# Design review: a nanobody against a bacterial nucleotidyltransferase domain-containing protein

The nanobody covers a helix, a short loop and the adjoining strand of a bacterial nucleotidyltransferase domain-containing protein. This surface mixes aromatic and aliphatic side chains with polar and acidic ones.

Target sequence: MLSETDQQIVNRFKGLLHEQGVPVEDLIVFGSRARGDAETDSDLDILIVVSRKDKEVVRIVDHCAWEIGFNESIIIQPVVMTHQQAYESPERVSLLMQAVREEGVHV

Starting nanobody sequence: QVQLQESGGGLVEAGGSLRLSCLGSGLGSSFVIMGWFRQAPGKEREFVASISLITGSTNYADSVKGRFTISRDNAKNTVYLQMSSLKPEDTAVYYCAGLTPGFQMVWGQGTQVTVSS

In silico complex, binder last:
């Protein structure tokens, strides 16, 4: 369960991604903020599942994470994957995707 | 080591103006965003303004919109905060901050701005 503050930050990040044309299929917070054991200065780890991944999409996601994170005084650590990478390929069994499945908060 | 140095703080009468400067220096002093936060006594640090050094896009806290302007000098890795129509509630320590492309936040030591009524 995300804190009220974290949910507001994620909503702003999602809004900016949409505004910038990122083809988001899913957003999943994982790590300490998803587990509920984060400290105030913990990074916000978020998986962005996109329908299309190219250099431009990754660049835009990074810029959005930089901008929102800076304004909120936190580090947003984005990970970008296609649907296939996240759910249908060998990466689906990675330690990262295991954490996402076990503790992830869909937003 | 990357460093940020603020200057330009001081005492000013309400309605007055000040210009703060923030110089980034040191090895690896490339920032993607720079900006300003402030902290009044007994309050949490709050965002004031930011500028993207990639796009030039700016953001402001609602409390300072229309009164403060952030700008940059591309050649000098320097940002400025022009503060106008200052109010006593603007009294705070102002901190420069910068974000690297490697997701590292760097903070300055702060400069005091005091607005007398």
């Amino acid at each position: 369960m995300l804190s009220e503050t974290d949910q507001q930050i994620v909503n702003r990040f999602k809004g900016l991604l949409h505004e910038q044309g990122v083809p988001v299929e899913d957003l999943i917070v994982f790590g300490s903020r998803a587990r509920g054991d984060a400290e105030t200065d913990s990074d916000l780890d978020i998986l962005i599942v996109v329908s299309r991944k190219d250099k431009e999409v990754v660049r835009i996601v990074d810029h959005c994470a930089w901008e929102i994170g800076f304004n909120e005084s936190i580090i947003i650590q984005p990970v970008v994957m296609t649907h296939q990478q996240a759910y249908e390929s060998p990466e689906r069994v990675s330690l990262l995707m295991q954490a996402v499945r076990e503790e992830g908060v869909h937003v | 080591q990357v460093q940020l140095q603020e200057s330009g703080g001081g005492l000013v009468e309400a309605g007055g103006s000040l210009r703060l400067s923030c110089l980034g220096s040191g090895l690896g002093s490339s920032f993607v965003i720079m900006g300003w936060f402030r902290q009044a006594p007994g309050k949490e640090r709050e965002f004031v303004a930011s500028i993207s050094l990639i796009t030039g896009s700016t953001n402001y806290a609602d409390s300072v919109k229309g009164r403060f302007t952030i700008s940059r000098d591309n050649a000098k890795n320097t940002v400025y905060l022009q503060m106008s129509s200052l109010k006593p509630e603007d009294t705070a320590v102002y901190y420069c901050a910068g974000l690297t492309p490697g997701f590292q936040m760097v903070w300055g030591q702060g400069t005091q701005v005091t607005v007398s009524s």

Numbering runs sequentially along each chain, without an antibody scheme. Every structure and outcome here is a computed prediction, and none has been checked by experiment.

At the start, the target's Trp66 meets CDR1 and CDR3, while its Phe70 touches all three CDRs and the framework. CDR2 also reaches target His63, Glu67 and Asn71, and CDR3 extends to the strand. Each trial mutates the reference, meaning the best nanobody so far.

## Trial 1: Pro101 to Glu

Changing Pro101 to Glu in CDR3 leaves predicted binding about the same. Both side chains rest against target Trp66, and the added charge finds no new partner. The starting design remains the reference.

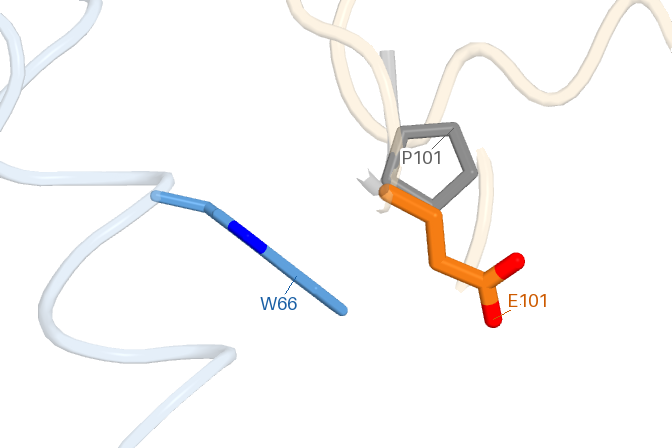
Pro101 to Glu beside target Trp66, with the old side chain in gray, the new one in orange and the target in blue. Dashes in these pictures mark polar contacts in a single prediction; the description keeps to bonds found in a majority of the models.

## Trial 2: Phe103 to Tyr

With Phe103 to Tyr in CDR3, the nanobody is predicted to bind better. Tyrosine keeps the ring's contacts with target Trp66, Ile75 and Pro78 and extends them to Ile76 and Gln77. It also hydrogen-bonds to target Asp62 and Trp66, so the hydroxyl probably anchors a ring that already fits. This variant becomes the reference.

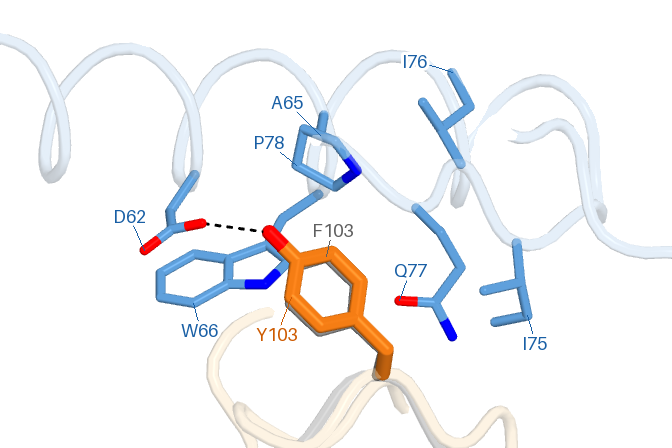
Phe103 to Tyr among target Asp62, Ala65, Trp66 and Ile75 through Pro78.

## Trial 3: Met34 to Ser

Met34 to Ser, in CDR1, underperforms in silico and is dropped. Either residue only grazes target Phe70. Elsewhere, binder Ile54 gains contact with target His63, but binder Phe37 and Tyr103 lose target Ser73 and Ile76, respectively. Position 34 usually faces a nanobody's core, so a small polar residue may support the loops less well.

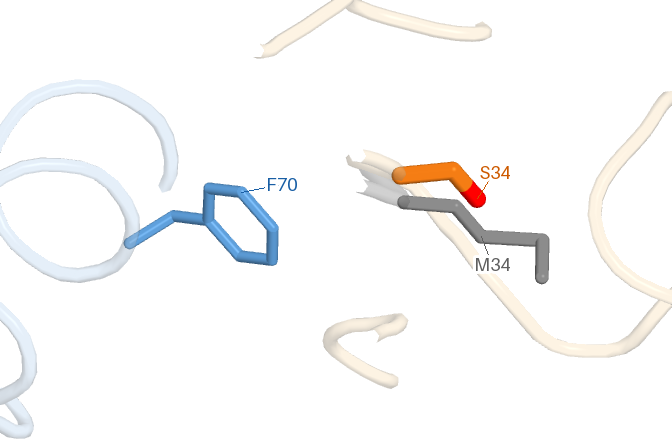
Met34 to Ser, shown with target Phe70.

## Trial 4: Tyr103 to Asp

The CDR3 mutation Tyr103 to Asp is predicted to make binding far worse, and tyrosine stays. No reliable complex emerges, so the new contacts are unknown. Aspartate lacks the ring that spans target Trp66 and the strand, and its charge may repel target Asp62.

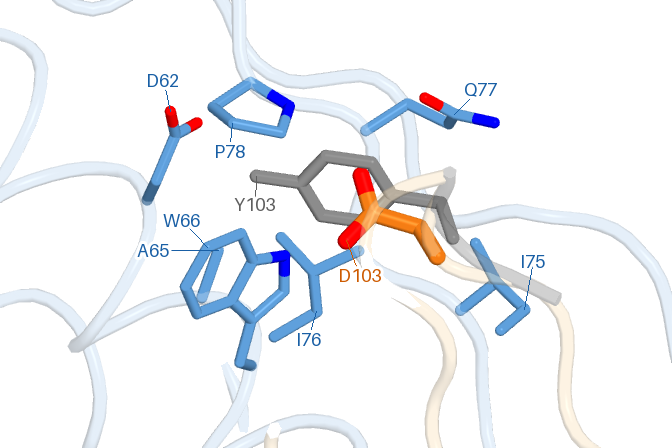
Tyr103 to Asp, laid onto the reference pose with target Asp62, Ala65, Trp66 and Ile75 through Pro78.

## Trial 5: Ser50 to Asp and Leu99 to Glu

Together, Ser50 to Asp in CDR2 and Leu99 to Glu in CDR3 greatly underperform in silico, and neither is kept. In the reference, Ser50 touches target Phe70 and hydrogen-bonds to Asn71, while Leu99 lies against target Trp66 and Phe70. The variant cannot be placed with confidence. Burying acids against these rings is probably costly, though either mutation could be responsible.

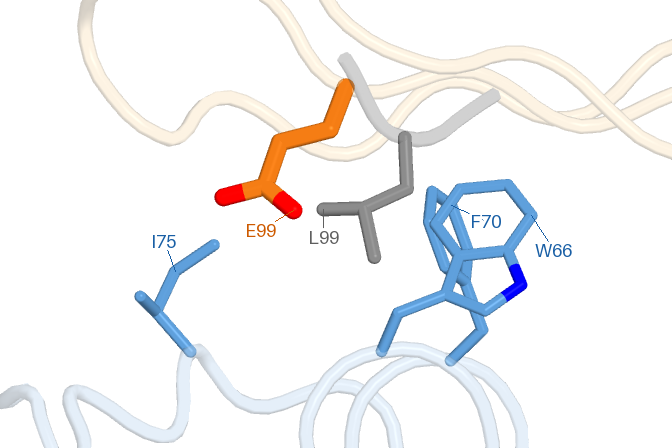
Leu99 to Glu beside target Trp66, Phe70 and Ile75.

## Trial 6: Gly35 to Asp

A nanobody carrying Gly35 to Asp in CDR1 is predicted to bind far worse and is set aside. The glycine hardly contacts target Phe70, yet its replacement leaves the binding mode uncertain. Having no side chain here may leave room for that ring, which aspartate would crowd with a charge.

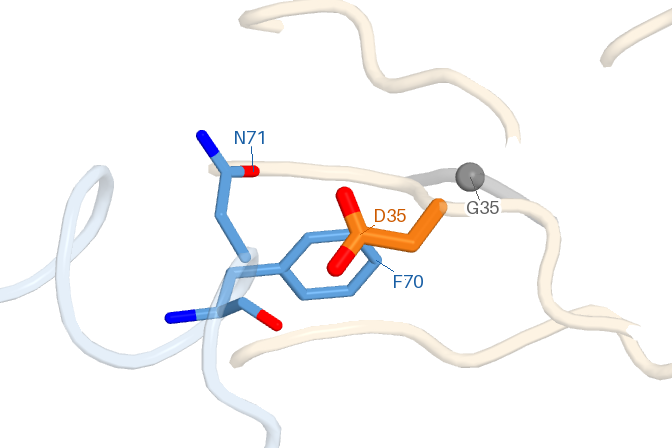
Gly35 to Asp, superimposed on the reference pose with target Phe70 and Asn71.

## Trial 7: Leu99 to His

Leu99 to His, in CDR3, outperforms the reference in silico. Histidine retains leucine's contacts with target Trp66 and Phe70 and also reaches Ile75, while binder Pro101 regains contact with target Trp66. A flat ring plausibly fits this aromatic patch better than a branched chain. His99 joins Tyr103 in the reference.

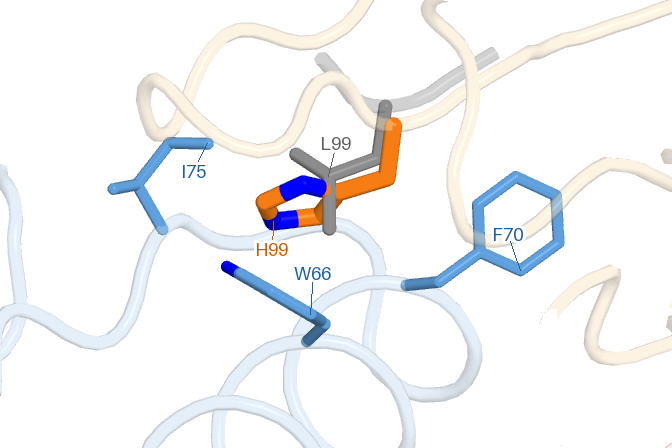
Leu99 to His with target Trp66, Phe70 and Ile75.

## Trial 8: Ser52 to Arg and Asn59 to Leu

Predicted binding is far worse with Ser52 to Arg and Asn59 to Leu, both in CDR2, so the reference stands. The serine hydrogen-bonds to target His63 and the asparagine to target Glu67, whereas the variant has no dependable placement. Leucine's side chain cannot make such a bond and arginine may be too bulky, but their effects cannot be separated.

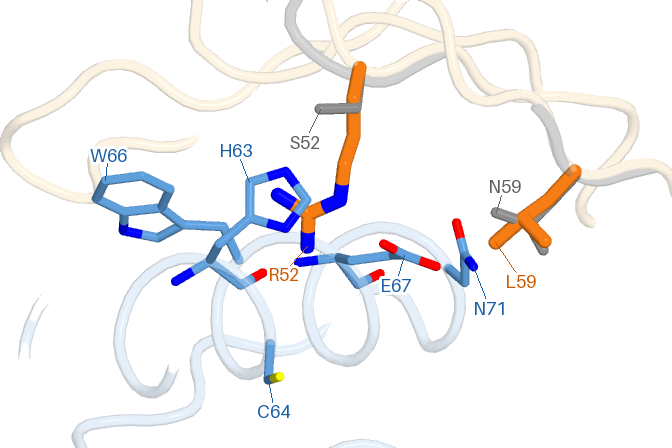
Ser52 to Arg and Asn59 to Leu, overlaid on the reference pose with target His63, Cys64, Trp66, Glu67 and Asn71.

## Trial 9: Ile33 to Val and His99 to Gln

Pairing Ile33 to Val in CDR1 with His99 to Gln in CDR3 underperforms in silico, and both are discarded. Valine still touches target Trp66 and Phe70 but no longer Glu67. Glutamine stays against target Trp66 and hydrogen-bonds to its backbone, yet gives up Phe70 and Ile75. Binder Tyr103 also loses its hydrogen bond to target Trp66. The new bond apparently does not offset these combined losses.

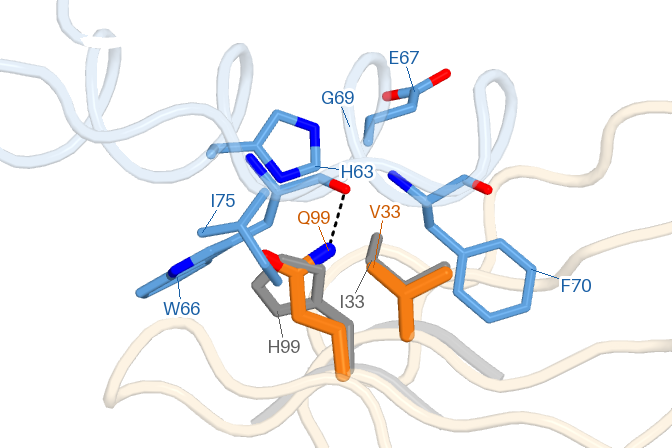
Ile33 to Val and His99 to Gln among target His63, Trp66, Glu67, Gly69, Phe70 and Ile75.

## Trial 10: Ser52 to Tyr and Pro101 to Met

The variant with Ser52 to Tyr in CDR2 and Pro101 to Met in CDR3 is predicted to bind far worse and is not retained. In place of serine's bond to target His63, tyrosine leans on that residue and bonds to its backbone. Methionine keeps little of proline's contact with target Trp66. Binder Ser50 and Asn59 lose their hydrogen bonds to target Asn71 and Glu67, and binder Tyr103 leaves target Gln77. One or both larger side chains may shift the interface.

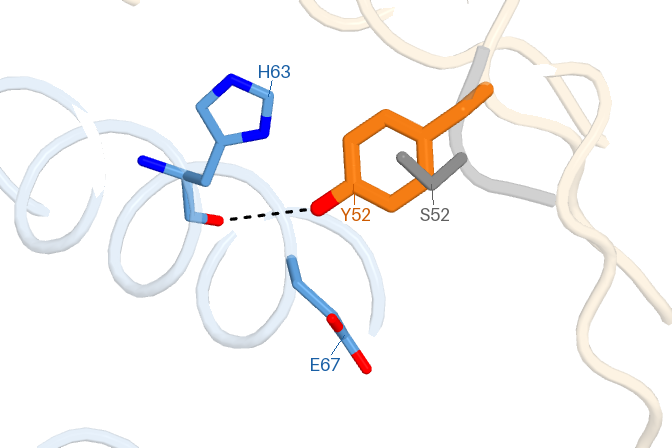
Ser52 to Tyr beside target His63 and Glu67.

## Trial 11: Ser52 to Ala and His99 to Leu

Ser52 to Ala in CDR2, combined with His99 to Leu in CDR3, underperforms in silico, leaving the reference unchanged. Alanine loses the hydrogen bond to target His63 and finds no lasting contact. Leucine holds target Trp66 and Phe70 but misses Ile75. Undoing trial 7 could account for the decline, so alanine's own cost is unclear.

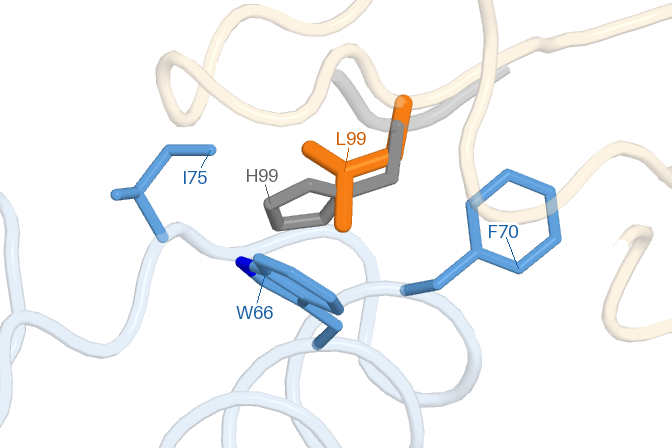
His99 to Leu with target Trp66, Phe70 and Ile75.

## Trial 12: Val32 to Ala and Ser50 to Thr

With Val32 to Ala in CDR1 and Ser50 to Thr in CDR2, predicted binding is far worse, and neither is carried forward. No convincing bound arrangement appears. Alanine may forfeit valine's contact with target Trp66, or threonine's extra methyl may crowd the spot where serine meets target Phe70 and Asn71.

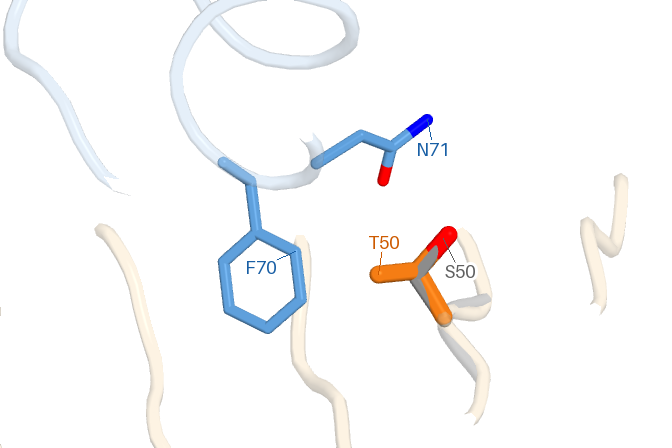
Ser50 to Thr, laid onto the reference pose with target Phe70 and Asn71.

## Trial 13: Ser52 to Asn

On its own, Ser52 to Asn in CDR2 underperforms by a wide margin in silico, so serine stays. Serine hydrogen-bonds to target His63, but the variant's position is too uncertain to assign contacts. Since asparagine can also form hydrogen bonds, size or geometry probably matters here as well as polarity.

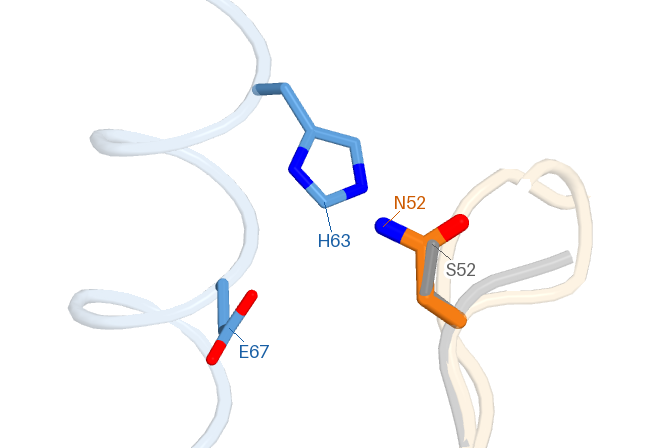
Ser52 to Asn, superimposed on the reference pose with target His63 and Glu67.

## Trial 14: Met105 to Arg

Mutating Met105 to Arg in CDR3 gives a nanobody predicted to bind far worse, and it is dropped. Methionine lies against target Phe70 and Ile75. Arginine touches target Phe70 and Ser73, hydrogen-bonding to Ser73 and the backbone of Gly69 and Phe70, but leaves Ile75. These bonds probably fail to repay the lost hydrophobic contact and the partial burial of a charge.

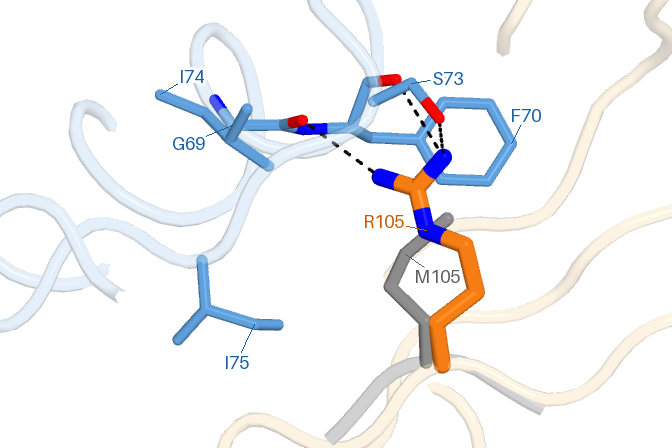
Met105 to Arg among target Gly69, Phe70, Ser73, Ile74 and Ile75.

## Trial 15: Gln104 to Tyr

Gln104 to Tyr, in CDR3, heavily underperforms in silico and is not kept. Both residues merely brush target Ile75, although neighboring binder Tyr103 loses its hydrogen bond to target Trp66. The loop may be disturbed, but the contacts do not explain so large a drop.

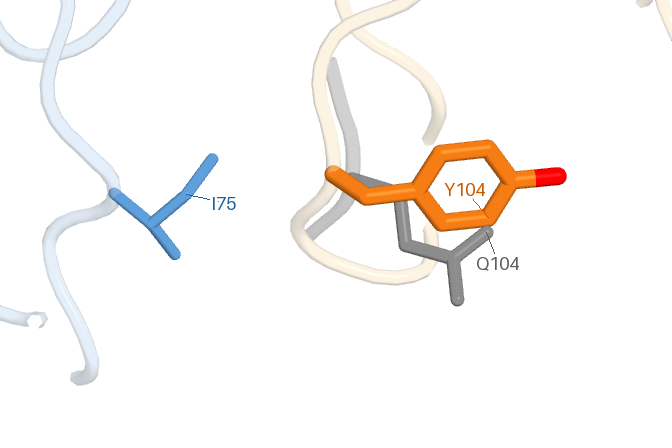
Gln104 to Tyr, shown with target Ile75.

## Trial 16: Ile33 to Phe and Pro101 to Glu

Combining Ile33 to Phe in CDR1 with Pro101 to Glu in CDR3 yields a nanobody predicted to bind better. Phenylalanine keeps isoleucine's contacts with target Trp66, Glu67 and Phe70 and adds His63. Glutamate, like proline, rests on target Trp66. Its neutral result in trial 1 points toward the larger ring as the cause, but neither mutation is tried alone in this background. Both enter the reference.

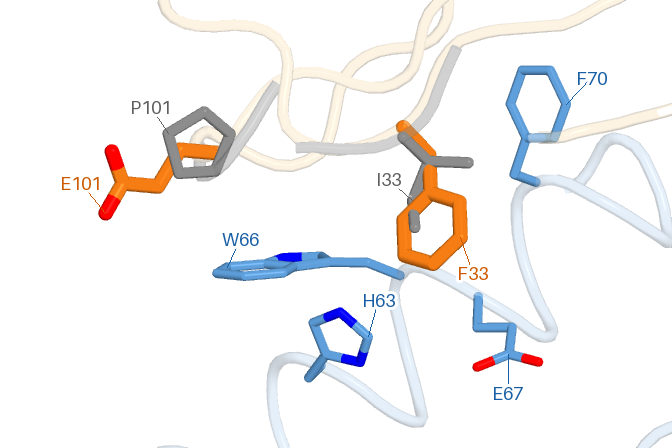
Ile33 to Phe and Pro101 to Glu with target His63, Trp66, Glu67 and Phe70.

## The resulting design

The best design overall carries Ile33 to Phe, Leu99 to His, Pro101 to Glu and Phe103 to Tyr. It is predicted to bind far better than the starting nanobody, and its interface is modeled with confidence.

Final nanobody sequence: QVQLQESGGGLVEAGGSLRLSCLGSGLGSSFVFMGWFRQAPGKEREFVASISLITGSTNYADSVKGRFTISRDNAKNTVYLQMSSLKPEDTAVYYCAGHTEGYQMVWGQGTQVTVSS

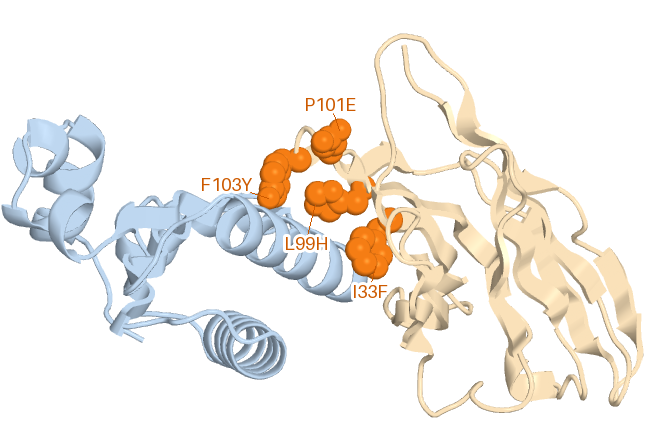
The whole final complex, with the target in pale blue, the binder in pale orange and side chains that differ from the start as orange spheres.

## What this target wants from a binder

The predictions favor uncharged packing around the target's Trp66 and Phe70, continuing to Ile75. On the binder, that means histidine at 99, a hydrophobic chain such as methionine at 105 and probably phenylalanine at 33, with framework Phe37 and Phe47 also meeting target Phe70. At binder position 103, tyrosine is preferred, covering the strand while hydrogen-bonding to target Asp62 and Trp66.

Along the helix's polar residues, the favored designs keep compact hydrogen-bonding side chains: binder Ser50, Ser52 and Asn59 pair with target Asn71, His63 and Glu67, respectively. The evidence is firmest for Ser52, the only one mutated alone. Binder position 101 accepts either proline or glutamate.

The predictions argue against aspartate at binder positions 35 and 103, arginine at 105, acids at 50 and 99 together, and larger residues at 52. They also favor leaving binder Met34 and Gln104 alone, although these scarcely touch the target. Added hydrogen bonds accompany better predicted binding where the existing packing survives, and worse where it is given up.